Interviewer: An aspartate sits on a loop in the middle of this site, with greasy side chains nearby. The target is a DUF370 domain-containing protein: MSRSRELISLGPESLVLRERIVAIVKPDTIPIQRLIRRYDGEGQLIDLTGGGKARAAVITDAGFIILSPLRPKTIAARFLEAGDGMEKEEEK

The starting binder is a nanobody, numbered sequentially along its chain: QVQLQESGGGLVQPGGSLRLSCAASGTLSRIAGTGWYRQAPGKERELVASILPFDFPLYAESVEGRFTISRDNVKNTLYLQMNSLKPEDTAMYYCRDYGSGSWGQGTQVTVSS

The predicted pose of the binder on its target:
Amino acid sequence: MSRSRELISLGPESLVLRERIVAIVKPDTIPIQRLIRRYDGEGQLIDLTGGGKARAAVITDAGFIILSPLRPKTIAARFLEAGDGMEKEEEK
Amino acid sequence: QVQLQESGGGLVQPGGSLRLSCAASGTLSRIAGTGWYRQAPGKERELVASILPFDFPLYAESVEGRFTISRDNVKNTLYLQMNSLKPEDTAMYYCRDYGSGSWGQGTQVTVSS
Repeated sequence: MSRSRELISLGPESLVLRERIVAIVKPDTIPIQRLIRRYDGEGQLIDLTGGGKARAAVITDAGFIILSPLRPKTIAARFLEAGDGMEKEEEK
Repeated sequence: QVQLQESGGGLVQPGGSLRLSCAASGTLSRIAGTGWYRQAPGKERELVASILPFDFPLYAESVEGRFTISRDNVKNTLYLQMNSLKPEDTAMYYCRDYGSGSWGQGTQVTVSS
């Protein structure tokens, strides 16, 4: 199975393909908050917090940013676990 | 479909500098972004730097302050200026256009130990 096809949970009912994740950042600095607002202004924000506290912002390669109630370390750990499940010579 | 070709890699001593270029056959995506990745032997490919939508630069913690990503929209070229190179920066470096999903073939950077 390709590692690019593995799914990562960003919340109780929310999954994203591992290969789509560019970066996982904390949304608490002024530059990142401004970035999130610009994504939102273009209709490219996916809010998984239900309007609550976002603990992580997941930047994707599709021009979307995803707000998650999970902490960045939690998402990063899941990202690393998914990566360990598969090997790909050129794309690892 | 955008074709990407990296250049500028080579052998350099610790503390040295290199400038990588990624020439694109078409317009690099501004809506999805572009970035540089690297893969060291035995490791997964990792993000080094991106230009995200709205011209927002983002860097991996390990390279922040030492590397600078930029693009030239006239030449359709993405750059990575690498300063203060360390042995742990040794890797194959790839550029990626997020809009098309295309990857380059890579350019080797080797920092002598």

How do they meet?

Designer: That aspartate, the target's Asp61, forms a salt bridge with Arg96 in the binder's CDR3, while neighbouring Tyr98 lies against Asp61 and the target's Val22. In the framework, Leu47 also meets Val22, and Glu44 pairs with the target's Arg18. In CDR2, Leu52 rests on the target's Ile59, while Pro53, Phe54 and Phe56 lean on its helical surface. All structures and binding effects here come from a computer model, not from measurement.

Interviewer: Each round alters the best design so far, the template. What does Ala32Lys + Gly101Arg do?

Designer: Predicted affinity is higher, so this becomes the template. In CDR1, Ala32 only grazes the target's Asp61 loop, whereas the longer lysine settles against Ala62. In CDR3, Gly101 has no steady partner, but arginine forms a salt bridge with the target's Glu19 and lies against Arg20, despite their like charges. Either substitution could supply the gain.

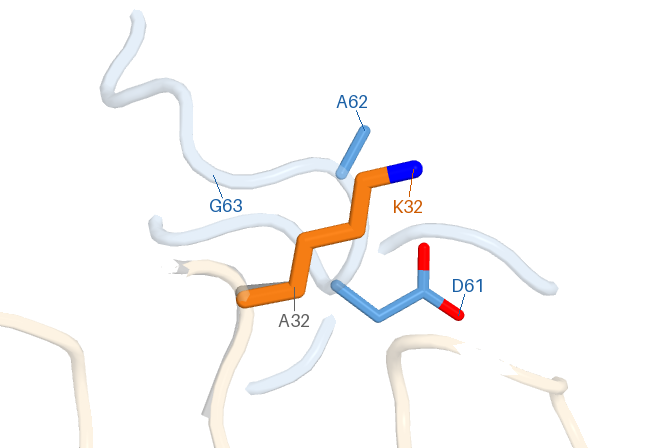
Ala32Lys beside Asp61, Ala62 and Gly63, with the old side chain gray, the new one orange and target residues blue. In every panel, a dashed line is a polar contact in that particular model; a bond that most other predictions lack is treated as absent in the text.

Interviewer: And Phe56Trp + Leu58Ile, both in CDR2?

Designer: That is expected to be a far weaker binder, and the model cannot place it reliably. Phe56 normally covers the target's Pro31, Ile32 and Leu35, while Leu58 just brushes Ala23 and Ile59. Tryptophan may be too bulky for that nonpolar patch.

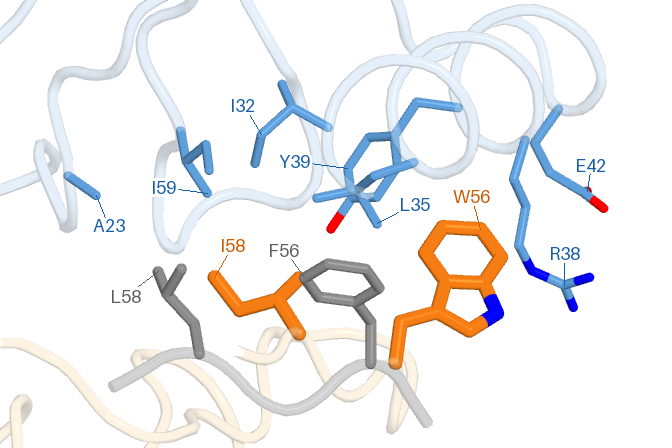
Phe56Trp + Leu58Ile near the target's Ile32, Leu35, Tyr39 and Ile59.

Interviewer: What about Lys32Phe + Leu58Ile?

Designer: It scores below the template. Phenylalanine still meets the target's Ala62 and Ile58 remains marginal, so the contacts don't explain the drop. The pose survives with Ile58, though, which points toward Trp56 as the previous round's main problem.

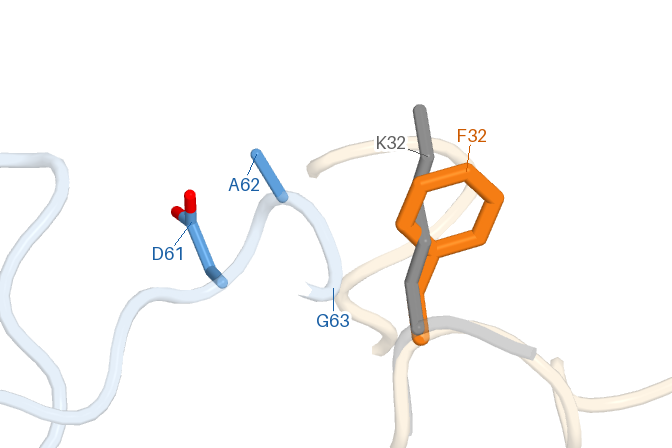
Lys32Phe beside the target's Asp61, Ala62 and Gly63.

Interviewer: How does Phe54Leu + Tyr98Glu fare?

Designer: Predicted affinity is much lower, with no trustworthy pose. The Phe54 ring spans the target's Arg38, Tyr39 and Glu42, and leucine offers less flat surface. Glutamate at 98 would replace the ring on Val22 and put negative charge beside Asp61. Both could hurt.

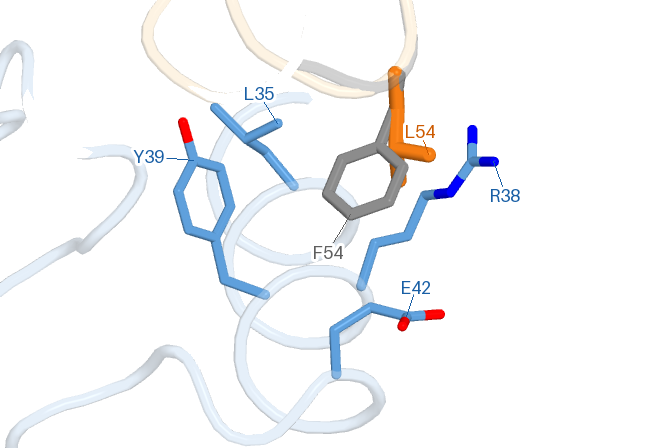
Phe54Leu, laid onto the template's pose, near the target's Leu35, Arg38, Tyr39 and Glu42.

Interviewer: Then Phe54Tyr + Phe56Ile?

Designer: It is a far poorer predicted binder, with its placement uncertain. Tyrosine adds a hydroxyl that needs room and a partner near the target's Tyr39, while isoleucine removes the ring over Pro31, Ile32 and Leu35. Their effects can't be separated.

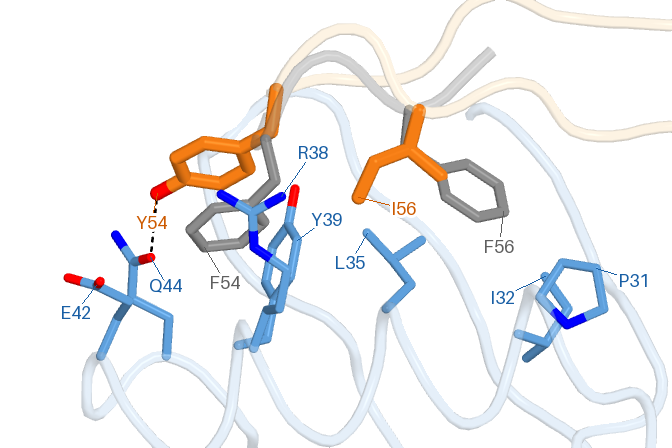
Phe54Tyr + Phe56Ile near the target's Pro31, Ile32, Leu35, Arg38 and Tyr39.

Interviewer: And Phe54Leu + Phe56Ser?

Designer: This scores far below the template, and no dependable pose emerges. Both rings leave the helical surface, and small, polar serine would probably leave the target's Ile32 and Leu35 uncovered.

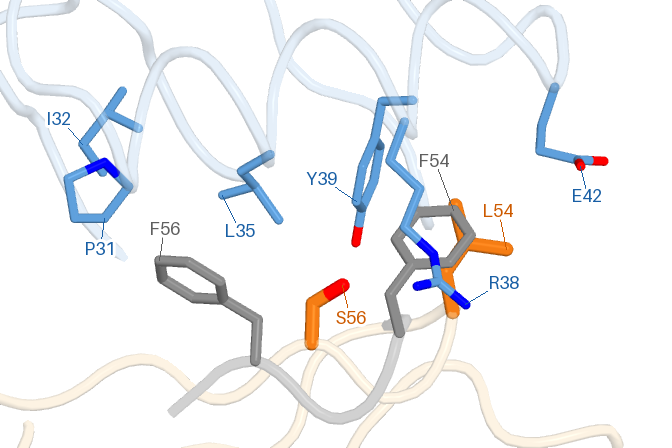
Phe54Leu + Phe56Ser near the target's Ile32, Leu35, Arg38, Tyr39 and Glu42.

Interviewer: What happens with Ser50Thr in CDR2?

Designer: It is expected to be a stronger binder and becomes the template. Serine hardly reaches the target's Val22, but threonine packs against it. As this is the only substitution, the likely explanation is the added methyl group filling space beside a nonpolar side chain.

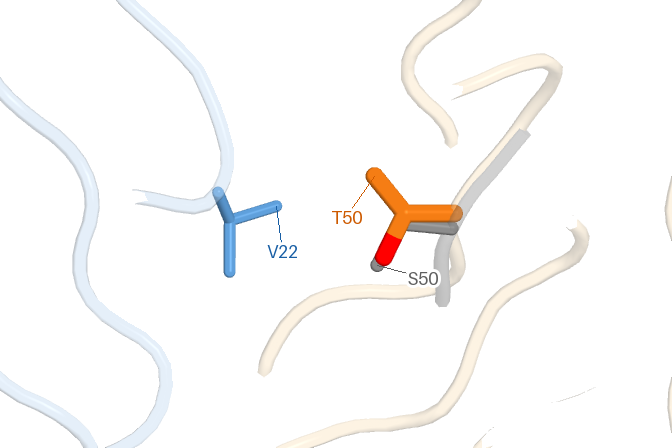
Ser50Thr beside the target's Val22.

Interviewer: How about Thr34Val + Gly99Glu?

Designer: Predicted affinity is about the same, so the template stays. Neither position 34 in CDR1 nor 99 in CDR3 touches the target consistently, before or after, which may be why even a new charge is tolerated.

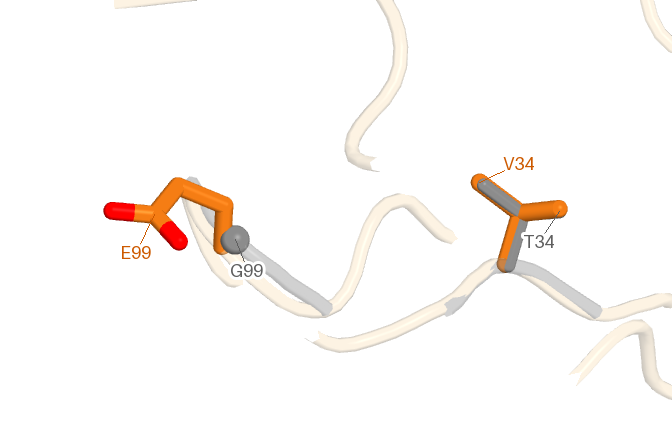
Thr34Val + Gly99Glu, with no target residue close enough to draw.

Interviewer: What of Pro53Met + Phe54Met?

Designer: It is a much poorer predicted binder, and the pose moves. Pro53 sits on the target's Tyr39, and Met53 keeps that contact and adds Glu42. Met54, however, holds only Arg38, giving up Tyr39 and Glu42. Flexible chains may replace a rigid proline and a flat ring badly, even when they reach the same residues.

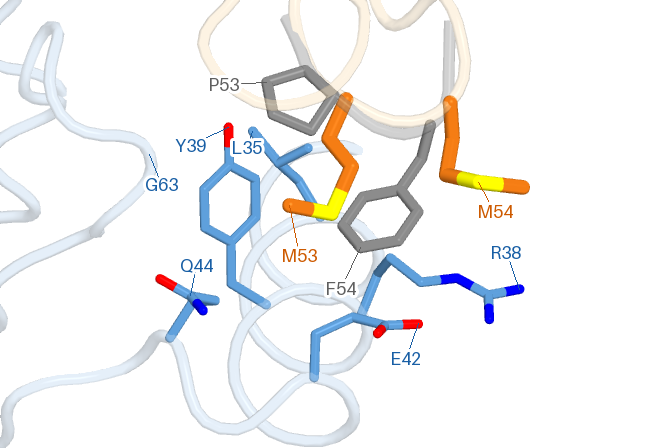
Pro53Met + Phe54Met near the target's Arg38, Tyr39 and Glu42.

Interviewer: And Thr34Val by itself?

Designer: It scores about level with the template and isn't adopted. Valine swaps a hydroxyl for a methyl at similar size, and like threonine it makes no lasting contact with the target.

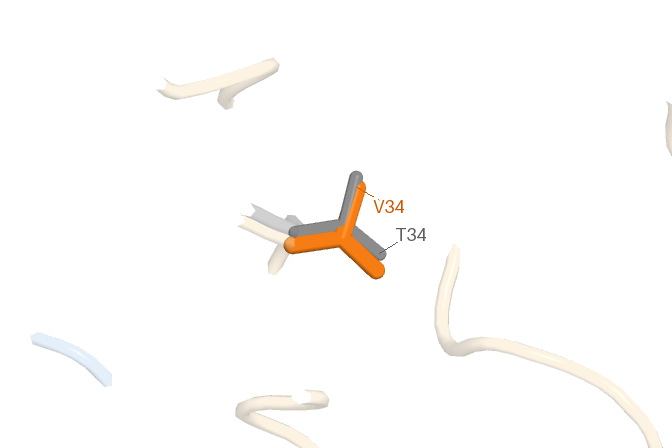
Thr34Val, with no target residue within drawing range.

Interviewer: What does Tyr98Asp + Arg101Pro do in CDR3?

Designer: Predicted affinity falls sharply, and the model finds no convincing pose. Aspartate would remove the ring from the target's Val22 and face the like charge of Asp61. Proline cannot make the salt bridge to Glu19, and it constrains the backbone too.

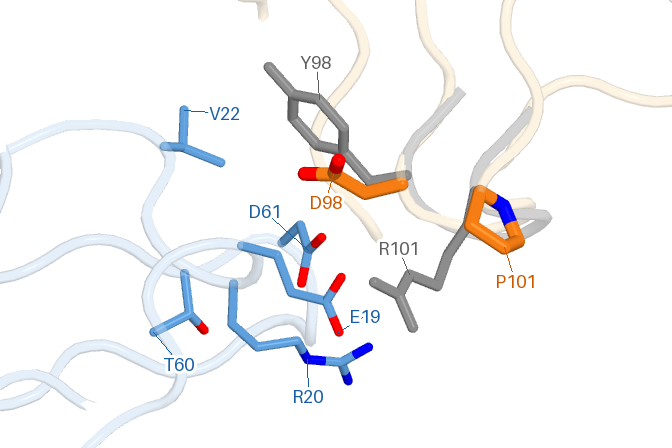
Tyr98Asp + Arg101Pro, laid onto the template's pose, near the target's Glu19, Arg20, Val22 and Asp61.

Interviewer: And Phe54Val + Leu58Arg + Tyr98Phe?

Designer: That scores far below the template, without a reliable pose. Valine is probably too short to span the target's Arg38, Tyr39 and Glu42. Arg58 would bring charge toward nonpolar Ala23, Val25 and Ile59, and Phe98 drops the hydroxyl from the ring beside Asp61. In this company, we can't tell whether that hydroxyl matters.

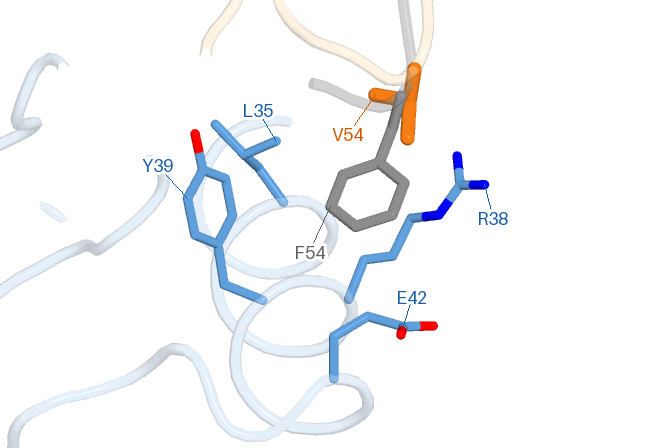
Phe54Val, laid onto the template's pose, near the target's Leu35, Arg38, Tyr39 and Glu42.

Interviewer: What about Tyr98Arg alone?

Designer: It is expected to be a much weaker binder. Arginine keeps tyrosine's contacts with the target's Val22 and Asp61, adds a salt bridge to Asp61, and hydrogen bonds to the backbone of Glu19 and Ile21. Elsewhere, though, the binder's Glu44 loses Arg18, Leu47 loses Val22, and Lys32 slips from Ala62 to Asp61. The local gains seem to cost the wider fit.

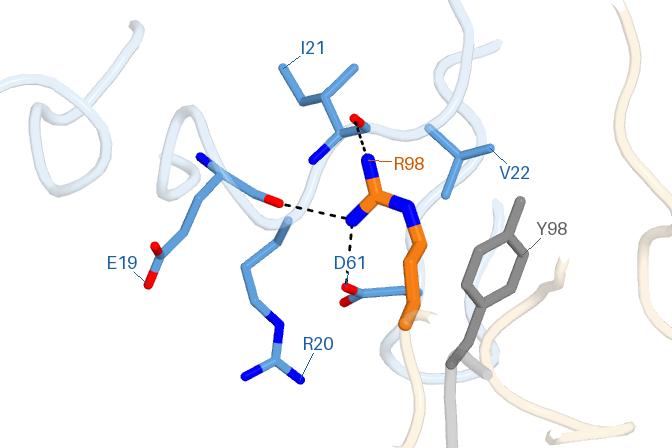
Tyr98Arg among the target's Glu19, Arg20, Ile21, Val22 and Asp61.

Interviewer: And Lys32Trp?

Designer: Predicted affinity is far lower. Tryptophan meets the target's Ala62 just as lysine does, so the contacts give no clear cause. Together with the Phe32 variant, it suggests that a slim, positive chain suits the acidic Asp61 loop better than a bulky ring.

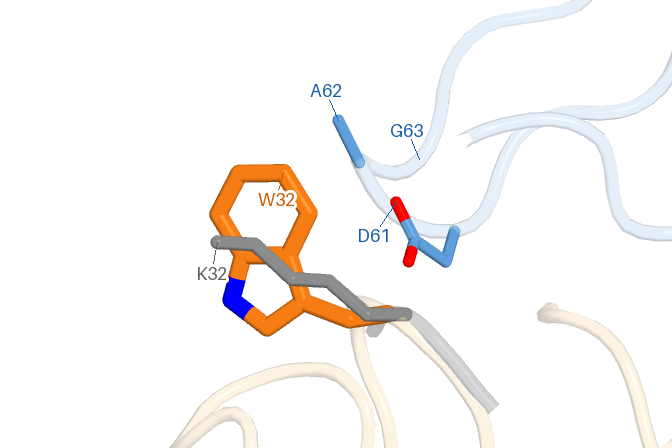
Lys32Trp beside the target's Asp61, Ala62 and Gly63.

Interviewer: How does Thr50Ser + Gly99Arg + Arg101Gly fare?

Designer: It is a far poorer predicted binder. Ser50 again only skims the target's Val22, and Gly101 gives up Glu19 and Arg20. Arg99 finds no steady partner, so an arginine elsewhere in the loop apparently cannot make up for these losses.

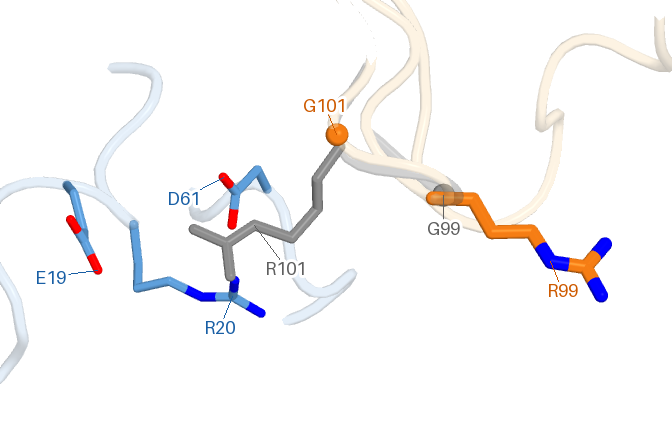
Arg101Gly and Gly99Arg near the target's Glu19, Arg20 and Asp61.

Interviewer: Then Pro53Ser + Phe54Tyr + Arg101Gln?

Designer: It scores well below the template, and its pose is unresolved. Serine removes the proline ring from the target's Tyr39, Tyr54 adds a hydroxyl next door, and neutral glutamine cannot form a salt bridge with Glu19. Any of these might contribute.

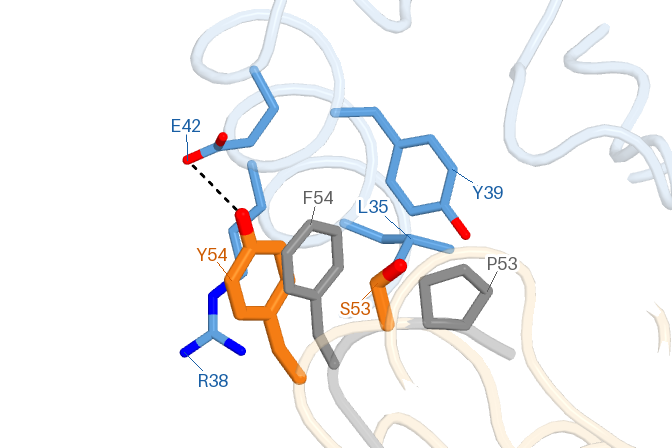
Phe54Tyr and Pro53Ser near the target's Leu35, Arg38, Tyr39 and Glu42.

Interviewer: And Leu52Glu + Phe56Tyr + Arg101Asn?

Designer: Predicted affinity is much lower, with no pose to rely on. Glutamate would press a charge against the target's Ile59, tyrosine would bring a hydroxyl to the greasy patch around Leu35, and asparagine lacks the charge to pair with Glu19. Each is a plausible mismatch, but none is isolated.

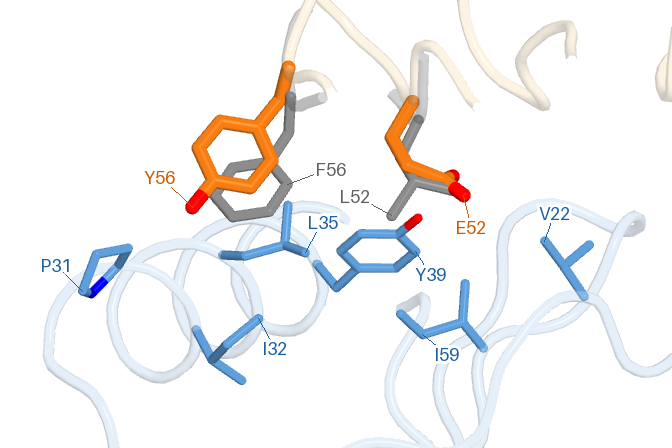
Phe56Tyr and Leu52Glu, laid onto the template's pose, near the target's Pro31, Ile32, Leu35 and Ile59.

Interviewer: What about Ile31Gln + Thr34Val + Leu52Ile?

Designer: It is expected to be a stronger binder and becomes the template. In CDR1, Gln31 grazes the target's Gly63 as isoleucine does, and Val34 stays out of steady contact. Ile52 keeps leucine's packing on Ile59, with different branching. These contacts don't explain the gain. Thr34Val alone makes little difference, so one or both of the others probably contribute.

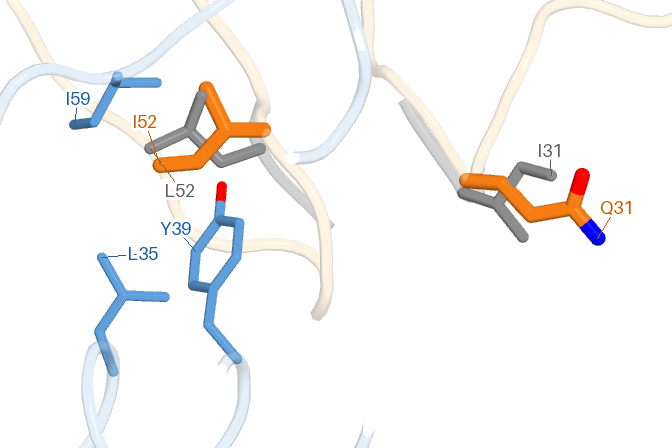
Leu52Ile and Ile31Gln, with the target's Leu35, Tyr39 and Ile59.

Interviewer: Which design comes out best overall?

Designer: That last one, carrying Ile31Gln + Ala32Lys + Thr34Val + Ser50Thr + Leu52Ile + Gly101Arg. It is a far better predicted binder than the start, with a confidently modelled interface, in which Leu58 also packs against the target's Val25. Its sequence is: QVQLQESGGGLVQPGGSLRLSCAASGTLSRQKGVGWYRQAPGKERELVATIIPFDFPLYAESVEGRFTISRDNVKNTLYLQMNSLKPEDTAMYYCRDYGSRSWGQGTQVTVSS

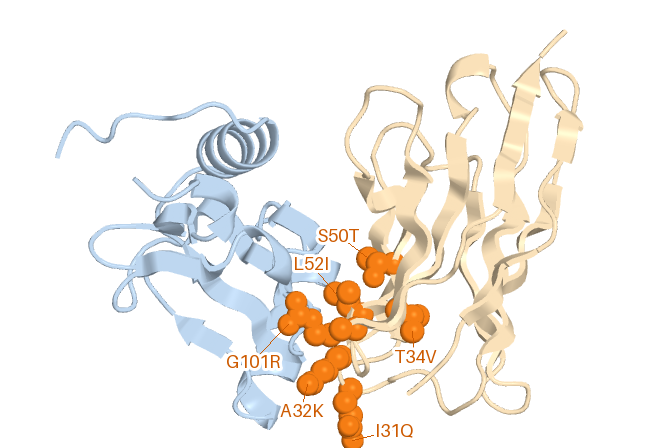
The final complex, with the target pale blue, the binder pale orange and side chains that differ from the start as orange spheres.

Interviewer: So what does this target want from a binder?

Designer: The predictions favor close nonpolar packing, supported by well-placed charges. On the target's helical surface, they favor Pro53 against Tyr39, Phe54 across Arg38, Tyr39 and Glu42, and Phe56 over Pro31, Ile32 and Leu35. Every variant changing those positions scores far lower, although none changes just one residue. On the target's strands, Val22 suits the binder's Leu47, Thr50 and Tyr98, while Ile59 and Val25 suit aliphatic chains at 52 and 58.

The favored charge pairs are the binder's Arg96 with Asp61, Arg101 with Glu19 and Glu44 with Arg18, though positions 96 and 44 are never varied. Lysine at 32 fits beside Ala62. The predictions argue against bulky rings at 32, charged replacements for Tyr98 and, less directly, polar groups on the greasy patches or loss of Arg101. A new salt bridge is a poor trade if it dislodges the contacts around it.